# Shaping a minibinder for the strand edge of a DUF2584 protein

An exposed β-strand poses a double problem: a binder has to satisfy its backbone hydrogen bonds while fitting side chains onto the surface around it. On this target, a DUF2584 domain-containing protein from the Terrabacteria group, that surface mixes hydrophobic and charged residues.

Target sequence: MGMPCEVNSILKLKPTQGYPTALKPEHSYIGQKEGYRLFPIDVPIPLVDQAWMAHADVIITKLTWAEGVTHLEFKLARLYPSPFSVKG

Starting binder, 86 residues: SNDSDAAFQVYIIILKPGVDILELLKDFFELLRIKWKKARADARAKGEPFSFAAFEKVVRNIAEEISKKFGVIITIIPNPRINVPQ

The binder pairs its first strand with the target's N-terminal strand and lays its first helix across target L38, I41 and W65. All structures here are predicted, and every effect on binding is computed from them rather than measured. Each design mutates the working design, meaning the best so far, and is compared with it. Residues are the binder's unless marked as the target's.

## Design 1

The I13→E + N61→Q + P85→R variant is one to drop: it is predicted to bind worse. In the C-terminal loop, P85 rests against target S9, I45 and P46, whereas arginine finds no lasting partner. Strand position 13 only grazes the target either way, and position 61, in the second helix, stays out of contact. Losing the compact proline's fit is the likeliest cause.

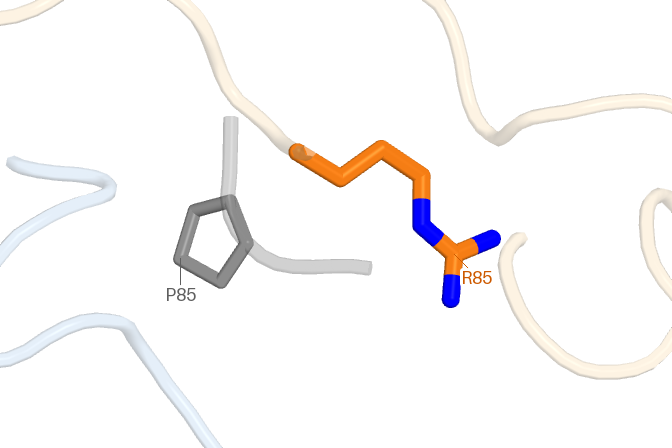
P85→R, with the old binder overlaid on the new pose, the old side chain gray and the new one orange; target residues, blue in close-ups, are too distant to appear. Only one of the repeated predictions is pictured each time, with dashes for its possible hydrogen bonds; only those that persist from model to model count as bonds in the text.

## Design 2

Introducing V10→L + I13→Y raises the predicted affinity. Both sit in the pairing strand. L10 keeps valine's backbone hydrogen bond with target C5, and its longer side chain now reaches target C5 and V7. Y13 lies against target M1 and G2, which isoleucine only brushed. Added packing along the strand plausibly explains the gain, though neither mutation can claim it alone. This becomes the working design.

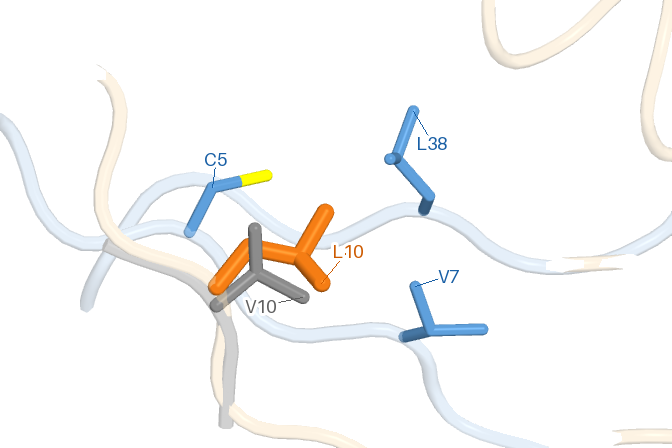
V10→L with target C5, V7 and L38.

## Design 3

Note that A7→E + Q9→L + R40→L is expected to weaken the complex greatly. On the strand, E7 adds a hydrogen bond to target S9, while L9 trades glutamine's bond to the target C5 backbone for contact with target E6. In the first helix, L40 meets target V43. Meanwhile, L10 and I12 lose their packing against target C5 and M3 respectively, which may outweigh the additions.

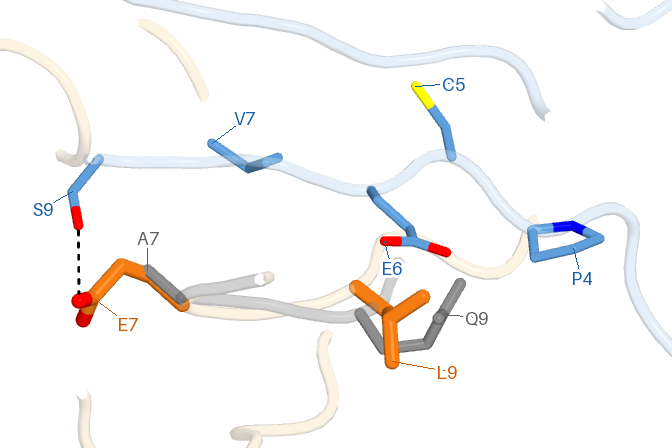
A7→E + Q9→L with target P4, C5, E6, V7 and S9.

## Design 4

With D3→W + I12→Y + K26→L, the modelled binder grips the target far worse. Loop residue W3 gains contact with target W52 and K87, and helix position 26 loses its faint touch on target W65. Y12 preserves isoleucine's backbone bond and packing with target M3, but I21 loses that methionine. Perhaps the bulky ring disturbs this corner, although the contacts hardly explain so large a loss.

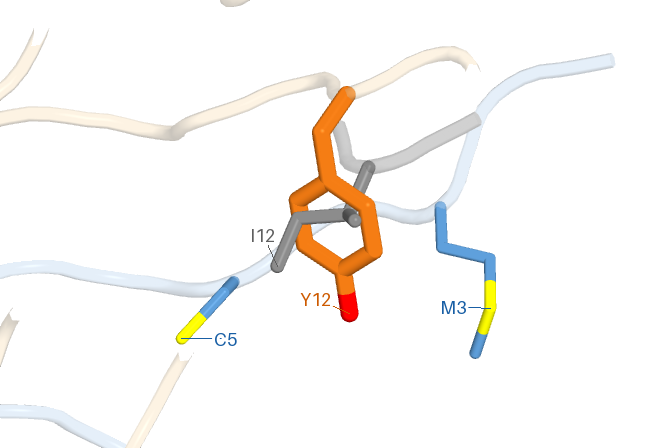
I12→Y with target M3 and C5.

## Design 5

The D3→I + A7→M + Y11→K variant is predicted to bind worse. I3 and M7 add packing against target W52 and S9 respectively. On the strand, however, Y11 covered target G2 and P4, and lysine scarcely reaches them. A charged, flexible side chain is probably a poor cover for a nonpolar proline ring.

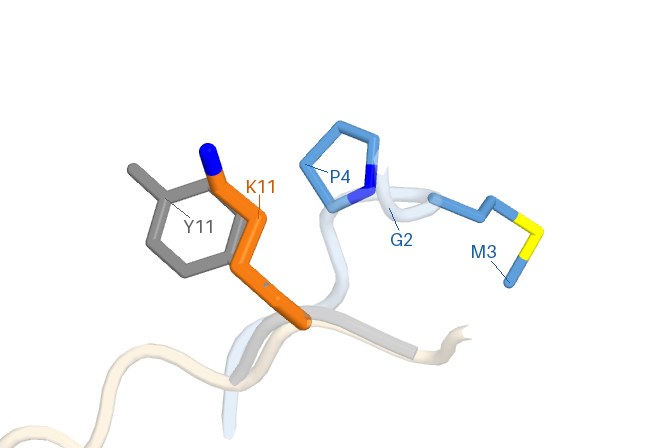
Y11→K with target G2, M3 and P4.

## Design 6

Drop the Y11→L + Y13→E + R40→L variant: its computed binding is far worse. The binder shifts, with L11 meeting target M3 where tyrosine met target G2 and P4. E13 lets go of target M1 and G2, and position 40 remains marginal. I12 also loses its packing on target M3, suggesting that this end of the strand is no longer well seated.

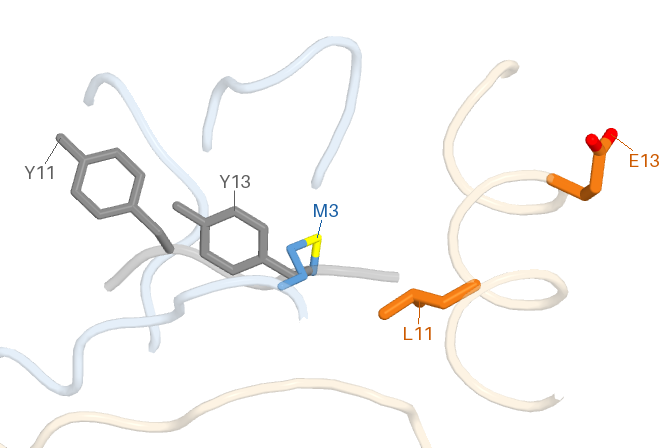
Y11→L + Y13→E with target M3, the old binder overlaid on the new pose.

## Design 7

Introducing S4→D + F8→Y + A45→F sharply lowers the predicted affinity. The local contacts don't explain it: loop position 4 still skims target W52, strand residue Y8 holds target V7 as phenylalanine did, and helix position 45 remains off the interface. Farther away, N83 and P85 lose their contacts with target S9. An extra hydroxyl or a new ring might disturb the binder's own packing.

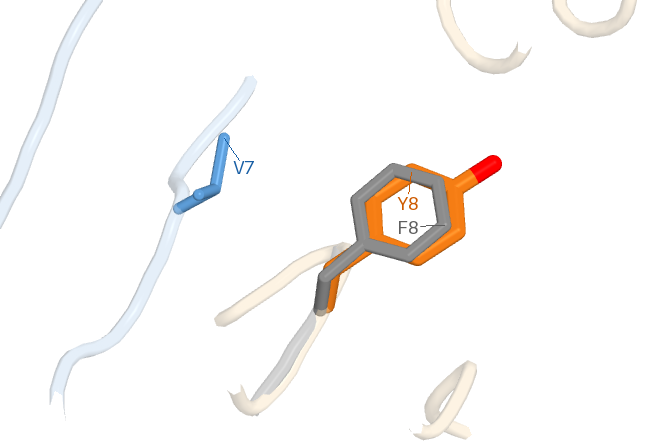
F8→Y with target V7.

## Design 8

Note that Q9→L + Y11→L + F29→Q is expected to strengthen the complex. Position 9 gives up its hydrogen bond to target C5 and position 11 its contact with target G2, leaving both leucines against target P4, a good nonpolar match.

In the first helix, F29 lay on target I41 and W65. Q29 fits against target L38, L63 and W65 and hydrogen-bonds to the backbone of target F39, which a phenyl ring cannot do. Each leucine appeared earlier in a losing design, so the accompanying mutations evidently matter. All three enter the working design, joining L10 and Y13.

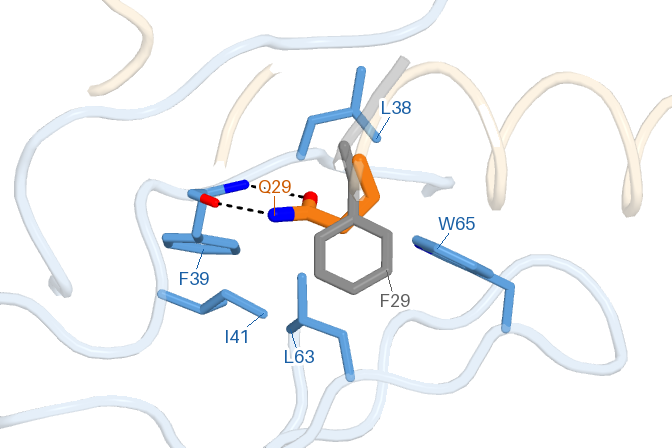
F29→Q with target L38, F39, I41, L63 and W65.

## Design 9

With Y13→I + F55→K, the modelled grip is about the same. The pose moves, and I13 makes a backbone hydrogen bond with target M3 in place of tyrosine's packing on target M1 and G2. In the second helix, K55 abandons phenylalanine's contacts with target V7 and S9. New polar contacts from D3, including a salt bridge to target K33, may compensate. Design 8 remains the working design.

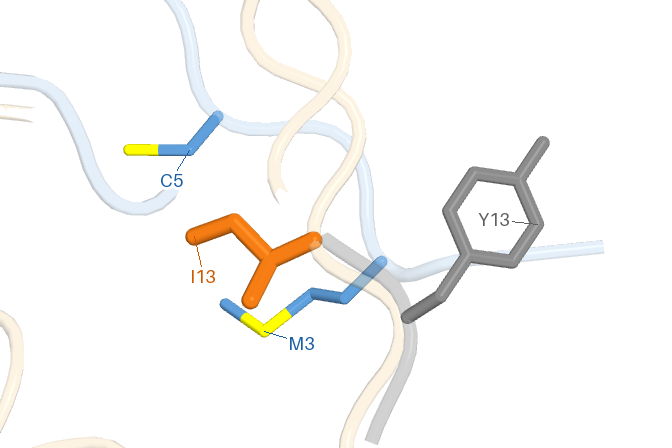
Y13→I with target M3 and C5, the old binder overlaid on the new pose.

## Design 10

The F8→R + Y13→T + I21→F variant is predicted to bind worse. R8 forms a salt bridge with target E6 but loses both the backbone bond and the packing that F8 had with target V7. T13 exchanges tyrosine's packing for a backbone bond with target M3, which helix position 21 still contacts. The salt bridge seems a poor trade for strand pairing, as exposed charges are already well served by water.

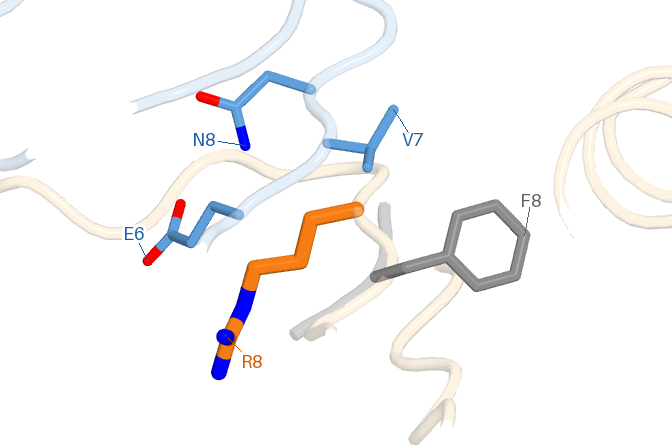
F8→R with target E6, V7 and N8.

## Design 11

The Y13→V + R81→K variant is a drop, with weaker predicted binding. V13 bonds to the backbone of target M3 instead of covering target M1 and G2, while loop position 81 stays out of contact. L9 now pairs with target V7 and L11 with target C5, so the strand appears to have slipped by one residue. D5 also loses its salt bridge to target K33, a possible cost of that slip.

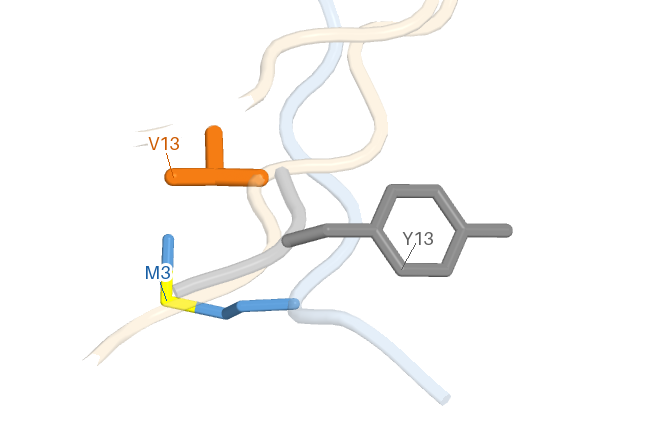
Y13→V with target M3, the old binder overlaid on the new pose.

## Design 12

Introducing L10→Y + R33→G + F55→I greatly lowers the computed affinity. Y10 hydrogen-bonds to target E6, forfeiting leucine's backbone bond to target C5 and its packing on target C5 and V7. G33 nearly loses target I41, and I55 leaves target V7 and S9. Tyrosine may be too large for this slot, and glycine may also loosen the first helix.

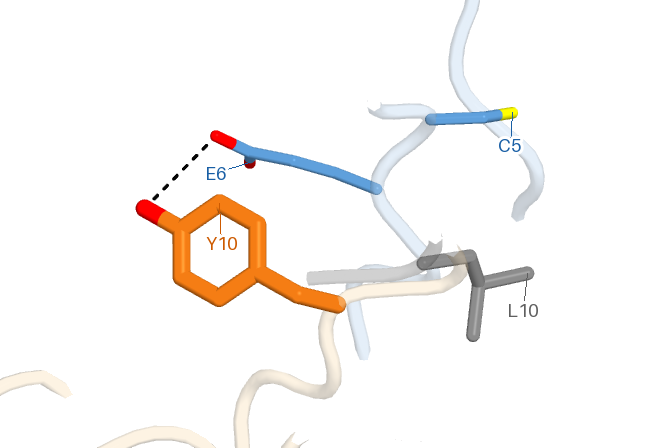
L10→Y with target C5 and E6, the old binder overlaid on the new pose.

## Design 13

Note that S4→D + E48→R + R81→K is expected to leave the complex about as stable. All three lie in loops. Position 4 still grazes target W52, position 48 has no partner, and K81 just comes within reach of target V86 and G88. These peripheral sites seem tolerant, hinting that S4→D was not the main trouble in design 7. None is carried forward.

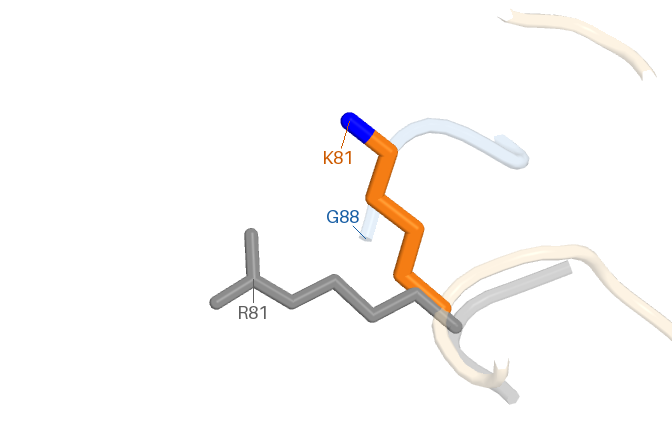
R81→K with target G88.

## Design 14

With N2→Q + S4→W + L11→I, the binder is predicted to grip about the same. In the N-terminal loop, Q2 edges toward target W52 and K87, and W4 gains a hydrogen bond to target E6. I11 rests on target G2 where leucine rested on target P4. These small exchanges may cancel, and the working design stands.

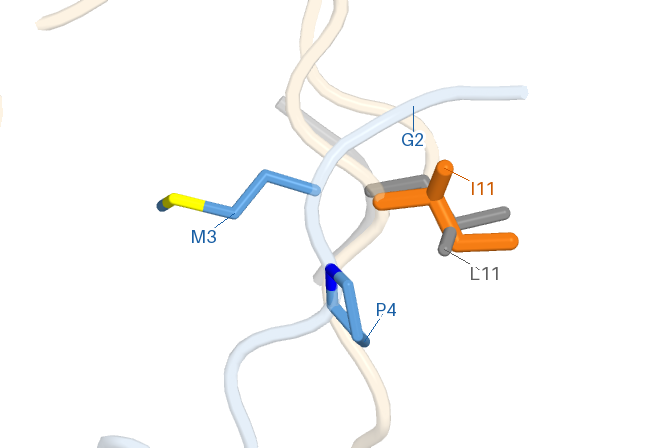
L11→I with target G2, M3 and P4.

## Design 15

The L9→K + L32→S + R40→G variant binds far worse in the prediction. K9 only skims target P4, which leucine covered. In the first helix, L32 sat against target L38 and F39, contacts that the short serine largely loses, and G40 gives up arginine's light touch on target V43 and P44. Removing hydrophobic cover from both strand and helix is the probable cause.

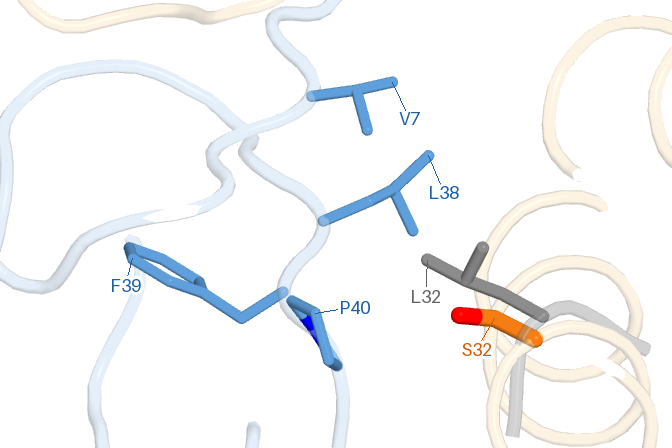
L32→S with target V7, L38, F39 and P40.

## Design 16

The N2→D + A7→L + Y13→E variant goes out: it is expected to bind worse. D2 gains a salt bridge to target K12, and L7 adds contact with target S9 as F55 loses it. E13 hardly reaches target M1 and G2, where tyrosine lay. Every design with glutamate here has fared worse, which suggests a mismatch, though it is never tested alone.

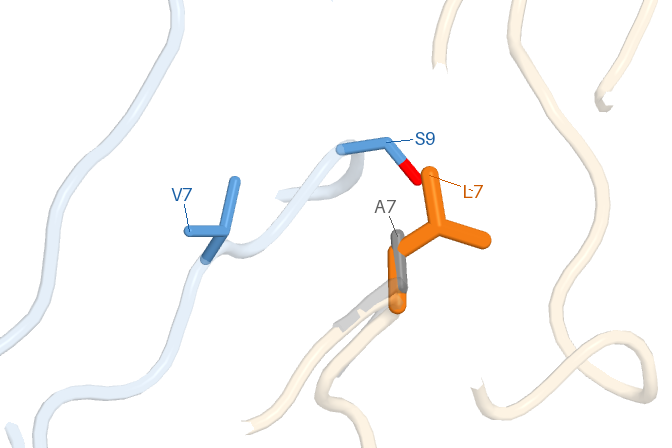
A7→L with target V7 and S9.

## Design 17

Introducing K26→Y + W36→M keeps the predicted affinity about level. Along the first helix, Y26 settles against target W65, which lysine only brushed, and M36 takes over tryptophan's contact with target P40. A smaller hydrophobic side chain may suffice at 36, but with no net gain the pair is not kept.

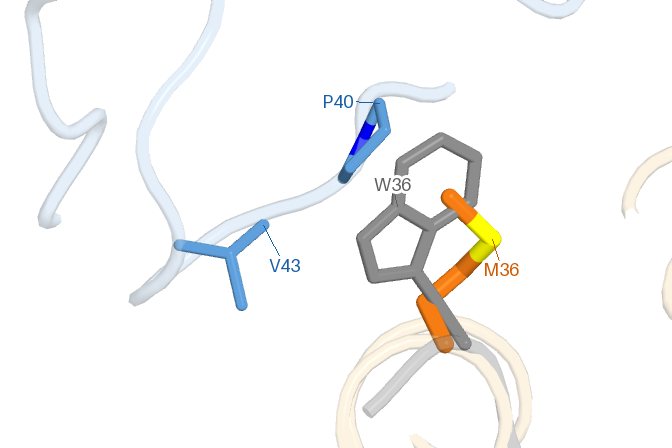
W36→M with target P40 and V43.

## What this target wants from a binder

The best overall is design 8, which carries Q9→L + V10→L + Y11→L + I13→Y + F29→Q. It is predicted to bind far better than the start, with a confidently modelled interface.

Final sequence: SNDSDAAFLLLIYILKPGVDILELLKDFQELLRIKWKKARADARAKGEPFSFAAFEKVVRNIAEEISKKFGVIITIIPNPRINVPQ

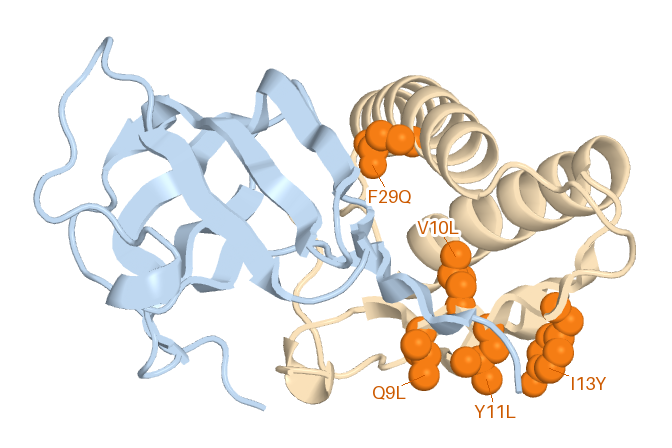
The final complex, with the target pale blue, the binder pale orange and side chains that differ from the start as orange spheres.

The predictions favor a binder strand whose backbone pairs with target V7, C5 and M3 through positions 7, 8, 10 and 12. They favor largely nonpolar side chains along it: phenylalanine at 8, leucine at 10, isoleucine at 12, and leucines at 9 and 11 around target P4. Tyrosine at 13 covers the target's N-terminus, though a design with isoleucine there does about as well.

On the first helix, they favor hydrophobic residues at 21, 25, 28, 32 and 36, with glutamine at 29 reaching the backbone of target F39. In the loops, D5 pairs with target K33 and R37, and P85 fits against target S9, I45 and P46.

Designs fare worse in the predictions with charges at 7, 8, 9, 11 or 13, anything tried that is larger than alanine at 7, tyrosine at 8, 10 or 12, serine at 32, glycine in the first helix, or arginine at 85. Because the mutations always come in groups, these preferences are inferences, but extra contacts at the rim repeatedly fail to improve designs that give up packing along the strand.